The target was LYR motif-containing protein 2.

Target sequence: MAASRIPPAALNFKQFLQRQKVLSLYRSILRTIRKVPNKEDQQYLENWAREEFKRNKNVKEEDVIRMMVTQGRRQLQDLTRTLQLAQSS

Starting nanobody, numbered sequentially along the chain: QVQLVETGGGLVQAGGSLRLSCATSGFLSNAYTQGWYRQAPGKERELVASIFITGSAYYADSVKGRFTISRDNAKNTISLEMNSLKPDDTAVYYCNIEGLGGFFSSNWGQGTQVTVSS

Here is the predicted structure of the unmutated complex.
């Protein structure tokens, strides 16, 4: 199913804001993954991130989406921390 | 829900060696990175070694050349071999496992104390 961007006027305000948070998080995660030095690790993580966002774009429950965003932010922090080690090597 | 149990800590003289182990309760198919952290009294927890799913390992400058992280997927264990220990290595050591997606995160054990005497 192709994901179409619904105009903000067609969604309630909370749904619009949550969708923007999800999209921003996804972009940040992919940007960070692209800095991973090992290409096989990078490809594995990119595939995982894409599959997770495909799965999550059909979730409508605001509390579930909020929890997913919180989890994703923690994972981004952990990945960023690991990359700091790789860069200092 | 994954449980982590760290073992192998203890009291050792400077220059000595220890091997830490982290037993996990069956998780590894979804973990992307696994690592060892340490926290000295009054300090923030810091990442000292990390290993990715393909076996790539990374180390903090303060332990590089002295510590080696390894993983045994058949036994669901993560190990940290620590050589040439220094008093500054004194800390509680924790293993951690991180994966992308779902609720797979924040899996900390109770830690194992490492004390290096001069």

All structures and effects on binding described here came from computational predictions of the complex, and none was measured.

## Round 1: p.Gly99Met

Binder Gly99, in CDR3, hydrogen-bonded to target Gln75 through its backbone. The mutation p.Gly99Met was predicted to be neutral, and the starting design remained the current lead. The bond survived, presumably because it needed no side chain, although binder Tyr32 lost contact with target Trp48.

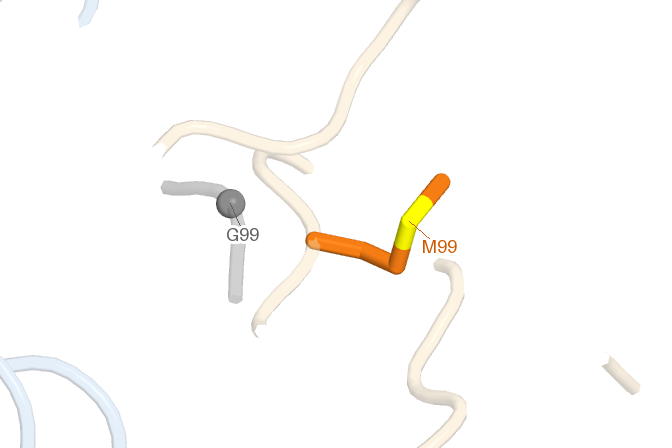
The p.Gly99Met site, with the old residue gray and the new one orange; target residues, blue in other close-ups, are too distant to appear. Each close-up shows one of several predicted models, with close polar atoms joined by dashes; the discussion ignores those that don't recur across predictions.

## Round 2: p.Ser105Thr

The mutation p.Ser105Thr added a methyl group to a CDR3 serine that grazed target Gln71 and Gln75. Predicted binding was essentially unchanged, and serine was kept. Threonine only brushed target Arg74, consistent with a peripheral position.

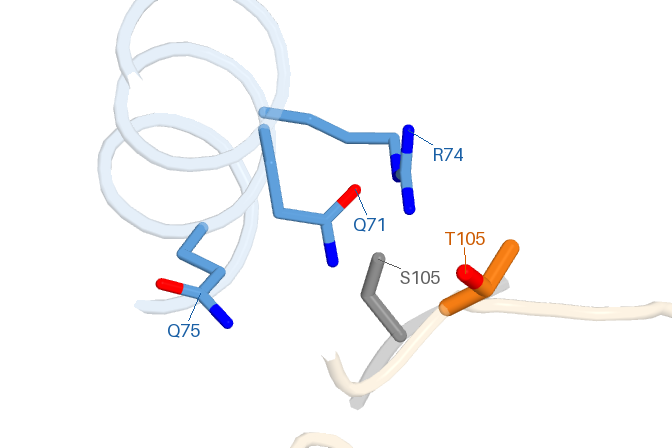
The p.Ser105Thr site with target Gln71, Arg74 and Gln75.

## Round 3: p.Leu100Ala

In CDR3, p.Leu100Ala shortened a leucine that rested against target Trp48. The variant came out ahead in the prediction and became the current lead. Ala100 made no lasting contact, but binder Phe103 now met target Trp48 and Ala49, and binder Tyr32 hydrogen-bonded to target Gln75. Removing leucine may have made room for a better-fitting aromatic ring.

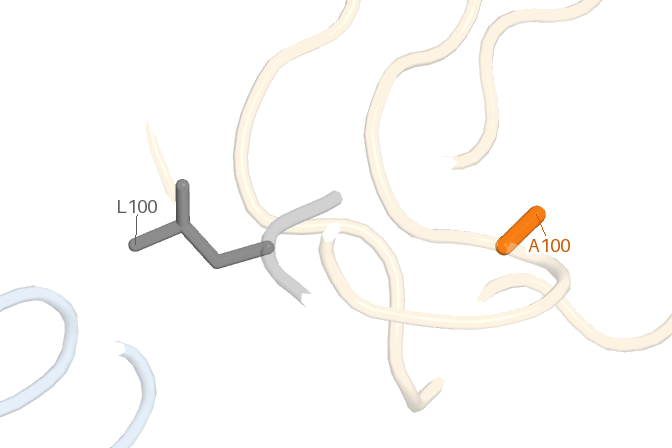
The p.Leu100Ala site, with the old binder superposed on the new pose.

## Round 4: p.Gly102Ser, p.Phe103Leu and p.Ser105Ala

Three CDR3 residues changed together. Gly102 and Ser105 had grazed target Trp48 and Arg74, respectively, while Phe103 had contacted target Trp48, Ala49 and Glu52 and bonded to Gln75 through its backbone. The combination underperformed in silico and was discarded. Leu103 held no stable contact, and the other replacements remained marginal. Loss of the ring was a plausible cause, though it was not isolated.

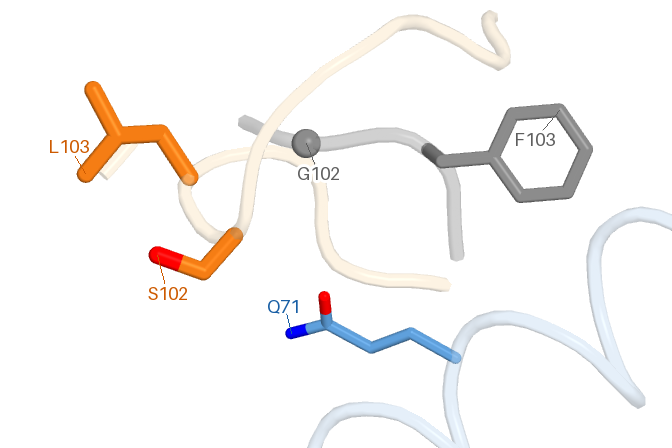
The p.Phe103Leu and p.Gly102Ser sites with target Gln71, the old binder superposed.

## Round 5: p.Ile53Val, p.Ser105Ile and p.Ser106Gly

Ile53 in CDR2 had lain against target Tyr44, while Ser105 and Ser106 in CDR3 had skimmed target Arg74. The triple mutant was predicted to bind worse. Val53 still met Tyr44, Ile105 leaned on Arg74, and Gly106 disengaged. Binder Glu98 lost its salt bridge to Arg74, and binder Tyr32 and Thr54 lost hydrogen bonds, which may have outweighed the added packing.

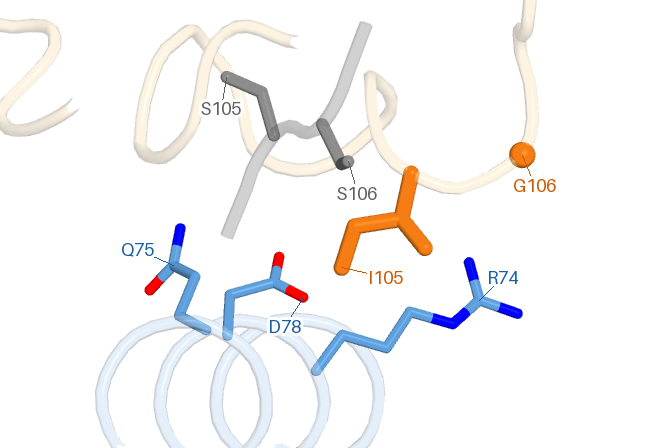
The p.Ser105Ile and p.Ser106Gly sites with target Arg74, Gln75 and Asp78, the old binder superposed.

## Round 6: p.Gly99Met

The mutation p.Gly99Met recurred, now beside binder Ala100, where the glycine lightly touched target Trp48. This time it was predicted to be deleterious. Methionine made only glancing contacts, while the Phe103 packing and Tyr32 bond that the binder had gained in round 3 disappeared. It apparently disturbed an arrangement that the starting design lacked.

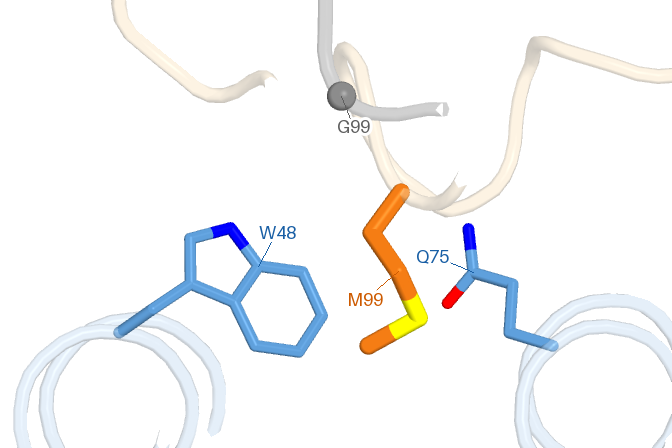
The p.Gly99Met site with target Trp48 and Gln75.

## Round 7: p.Ser50His, p.Ile53Arg and p.Phe103Met

In CDR2, Ser50 had grazed target Thr82 and Ile53 had contacted target Tyr44; in CDR3, Phe103 had sat against target Trp48, Ala49 and Glu52. The variant came out far behind in the prediction. It could not be placed reliably on the target, so contacts could not explain the decline or identify the mutation responsible.

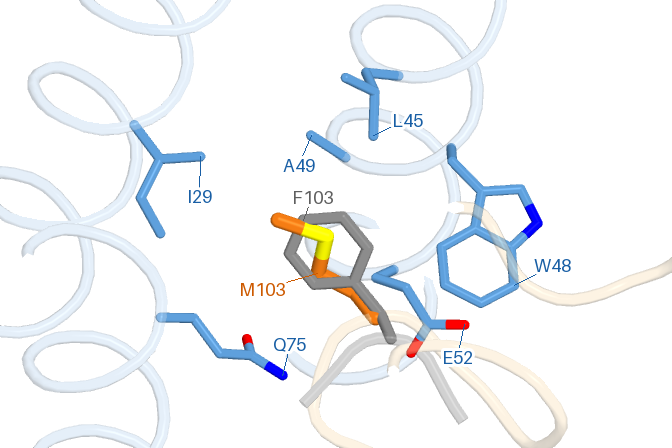
The p.Phe103Met site with target Ile29, Leu45, Trp48, Ala49, Glu52 and Gln75.

## Round 8: p.Ser105Pro

Binder Ser105, in slight contact with target Arg74, was changed by p.Ser105Pro. This mutation was expected to reduce affinity. Proline packed against target Gln71, but binder Glu98 lost its salt bridge, Tyr32 its hydrogen bond, and Phe103 its contact with target Ala49. Because threonine had been tolerated earlier, proline's restricted backbone was a likely cause.

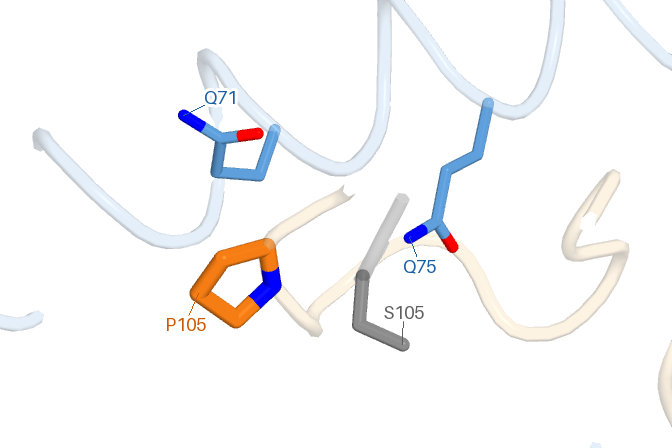
The p.Ser105Pro site with target Gln71 and Gln75, the old binder superposed.

## Round 9: p.Thr54Ser

In CDR2, p.Thr54Ser removed a methyl group from a threonine that contacted target Glu40 and Asp41, hydrogen-bonding to the latter through backbone and side chain. The variant outperformed the current lead in silico and replaced it. Serine kept both bonds, although binder Ser56 lost its own to Asp41. A smaller hydroxyl-bearing residue may have suited this acidic patch, but no new contact explained the gain.

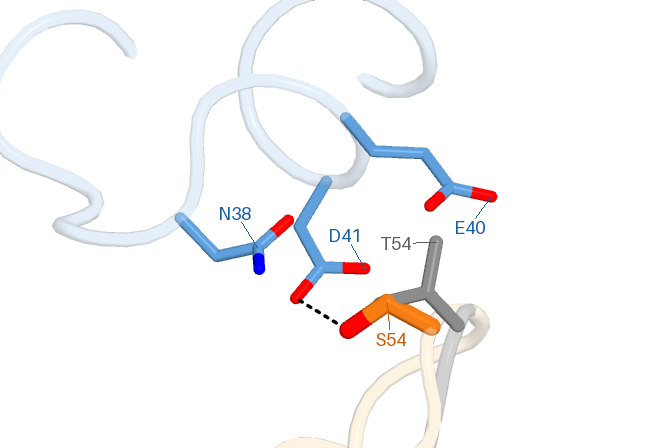
The p.Thr54Ser site with target Asn38, Glu40 and Asp41.

## Round 10: p.Glu98Phe

The mutation p.Glu98Phe replaced a CDR3 glutamate that formed a salt bridge with target Arg74 but lay near the like-charged Asp78. The variant was predicted to bind worse. The ring reached target Leu45, Trp48, Gln75 and Leu79, yet this seemingly did not repay the loss of the salt bridge and of CDR2 contacts with target Asn38 and Glu40.

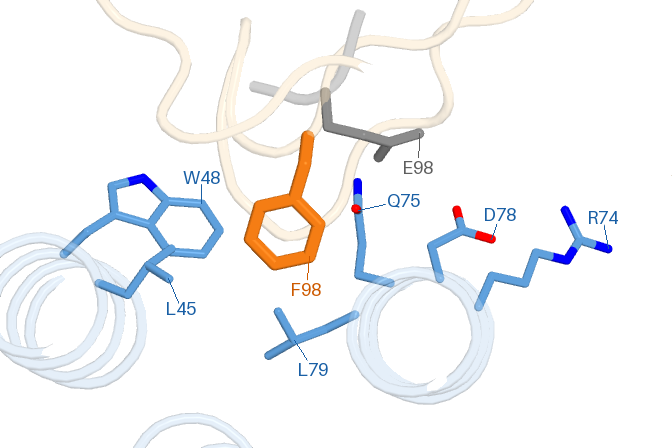
The p.Glu98Phe site with target Leu45, Trp48, Arg74, Gln75, Asp78 and Leu79.

## Round 11: p.Thr33Val, p.Ser56Arg and p.Glu98Phe

The same replacement of the salt-bridging Glu98 was combined with mutations of Thr33 in CDR1, which had no lasting contact, and Ser56 in CDR2, which hydrogen-bonded to target Asn38. Together they were expected to enhance affinity, and all three were carried forward.

The pose shifted. Val33 packed against target Thr82 and Leu83, Phe98 against target Trp48, Asp78, Leu79 and Thr82, and Arg56 both bonded to and lay along Asn38. Framework Tyr37 gained hydrogen bonds to Thr82, while binder Tyr32 lost its bond to Gln75. Since Phe98 alone had been unfavorable, the mutations probably cooperated, perhaps by jointly covering the nonpolar face of a target helix.

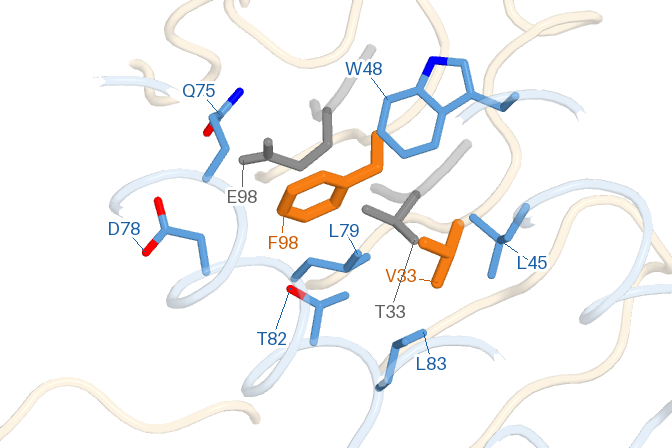
The p.Glu98Phe and p.Thr33Val sites with target residues including Trp48, Leu79, Thr82 and Leu83.

## Round 12: p.Ser54Asn, p.Tyr58His and p.Ser105Tyr

In CDR2, Ser54 had hydrogen-bonded to target Asp41 and Tyr58 had covered target Leu85 and Ala86; in CDR3, the Ser105 backbone had bonded to target Gln75. The combination underperformed severely in silico. His58 retained the packing and Tyr105 bonded to target Asn56 instead, but Asn54 lost hold of the target. Losing the Asp41 bonds may have mattered, although the three effects were inseparable.

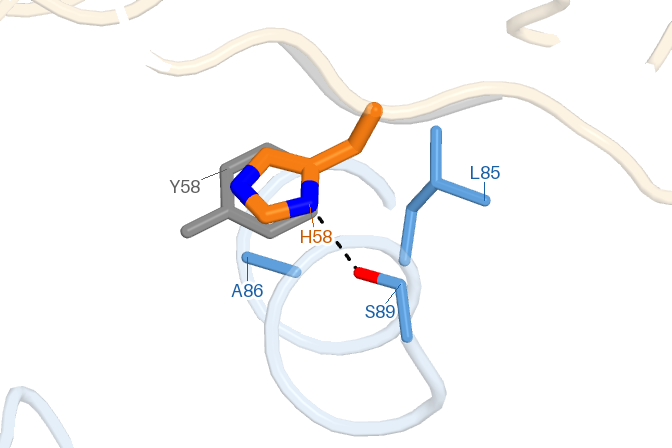
The p.Tyr58His site with target Leu85, Ala86 and Ser89, the old binder superposed.

## Round 13: p.Gly102Glu

The mutation p.Gly102Glu placed an acid in CDR3 where glycine had skirted target Trp48, Glu52 and Gln75. It was predicted to be strongly deleterious. Glu102 merely brushed Glu52, and the contacts revealed little else. Repulsion between the carboxylates, or loss of a backbone shape that favors glycine, could have been responsible.

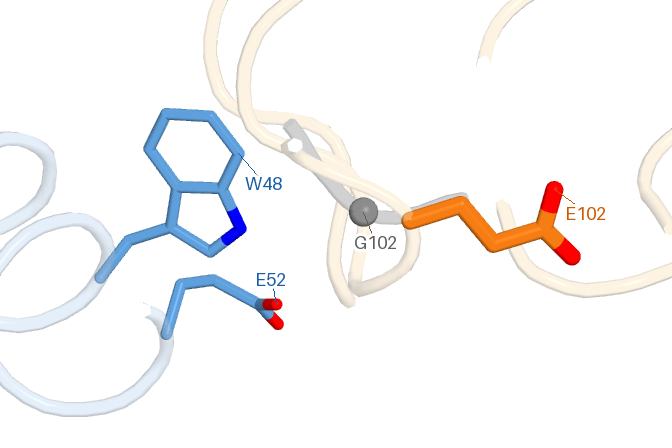
The p.Gly102Glu site with target Trp48 and Glu52.

## Round 14: p.Val33Asn

In CDR1, p.Val33Asn substituted an amide for the valine resting on target Thr82 and Leu83. The variant was predicted to bind far worse. Asparagine scarcely reached Thr82, and binder Tyr37 lost its hydrogen bonds to that residue. As threonine had also failed to engage here, the site appeared to prefer a nonpolar side chain.

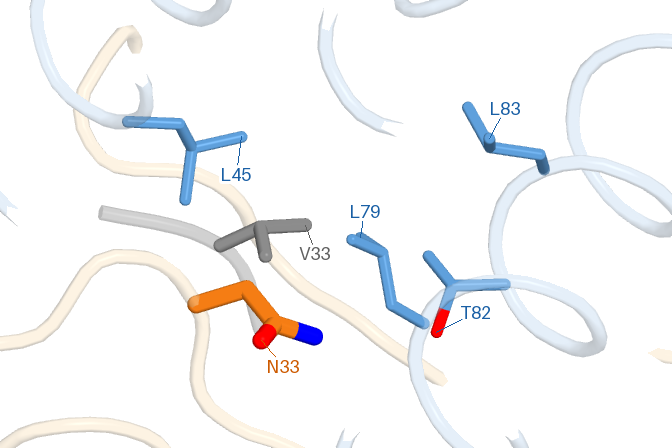
The p.Val33Asn site with target Leu45, Leu79, Thr82 and Leu83.

## Round 15: p.Phe52Ile

Phe52 in CDR2 spanned target Val36, Asp41, Leu45, Leu83 and Ala86. The mutation p.Phe52Ile was expected to reduce affinity sharply. Isoleucine retained only Asp41, and binder Val33 parted from Leu83. Hydrophobicity alone seemed insufficient without the reach of the flat ring.

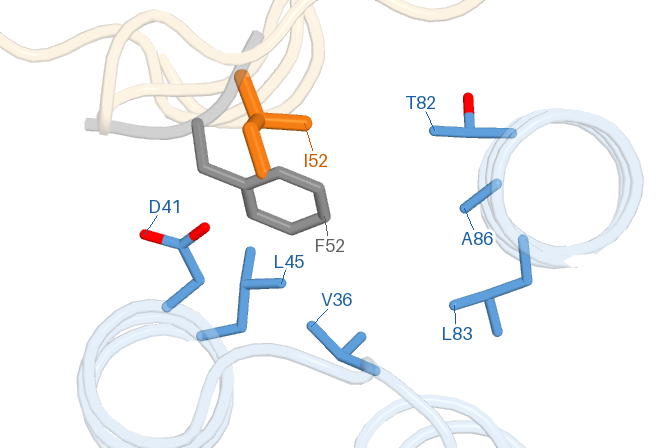
The p.Phe52Ile site with target Val36, Asp41, Leu45, Thr82, Leu83 and Ala86.

## Round 16: p.Phe98Leu

The mutation p.Phe98Leu removed the CDR3 ring lying against target Trp48, Asp78, Leu79 and Thr82. The variant came out behind in the prediction. Leucine met only target Trp48 and Gln75, and binder Val33 and Tyr37 lost contacts, suggesting that the larger ring had supported the shifted pose.

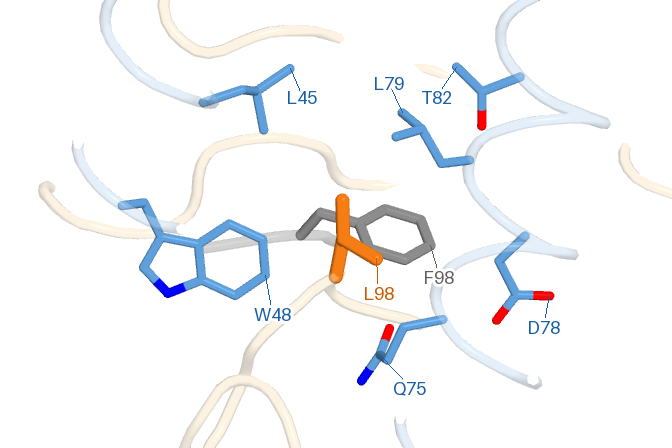
The p.Phe98Leu site with target Leu45, Trp48, Gln75, Asp78, Leu79 and Thr82.

## Round 17: p.Gly35Ser

In CDR1, p.Gly35Ser added a side chain where glycine just reached target Thr82. The variant underperformed in silico and was not retained. Serine's contact remained slight, while binder Val33 lost its packing against target Thr82 and Leu83. Even a small addition may have disturbed the neighboring fit.

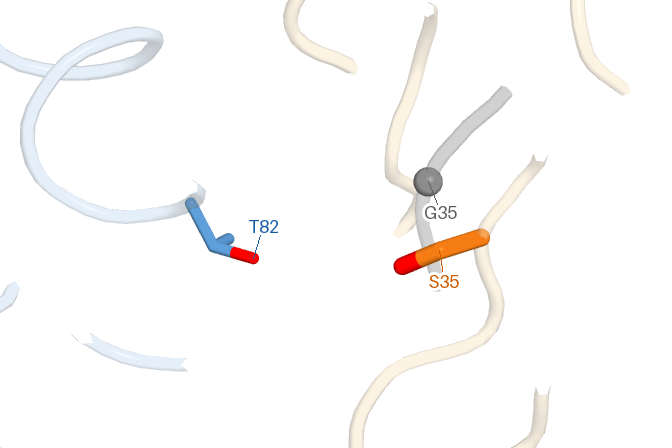
The p.Gly35Ser site with target Thr82.

## The resulting design and the target's preferences

The best design emerged from round 11 and carried p.Thr33Val, p.Thr54Ser, p.Ser56Arg, p.Glu98Phe and p.Leu100Ala. It was predicted to bind far better than the starting nanobody, with a confidently modelled interface.

Final sequence: QVQLVETGGGLVQAGGSLRLSCATSGFLSNAYVQGWYRQAPGKERELVASIFISGRAYYADSVKGRFTISRDNAKNTISLEMNSLKPDDTAVYYCNIFGAGGFFSSNWGQGTQVTVSS

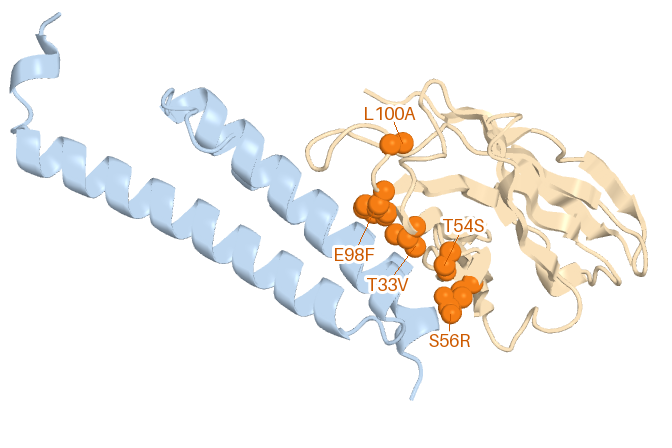
The final complex, with the target pale blue, the binder pale orange and the mutated side chains as orange spheres.

The predictions favored aromatic coverage of the target's helical surface. Binder Phe52 bridged target Val36, Leu45 and Leu83, binder Phe98 covered target Trp48 and Leu79, and binder Phe103 lay among target Ile29, Trp48 and Glu52. Phe98 was favored when introduced with the nonpolar Val33 and with Arg56, but not alone, and Phe103 was only ever replaced alongside other mutations. Around this core, the preferred design used a small hydroxyl residue at binder position 54 to bond with target Asp41, while binder Arg56 and Tyr37 bonded to target Asn38 and Thr82, respectively.

The predictions also favored small residues beside the binder's main contacts: glycine at 35, 99 and 102, and alanine at 100. They disfavored aliphatic replacements for the rings at 52 and 98, a polar amide at 33, proline at 105, and an acid at 102 near target Glu52.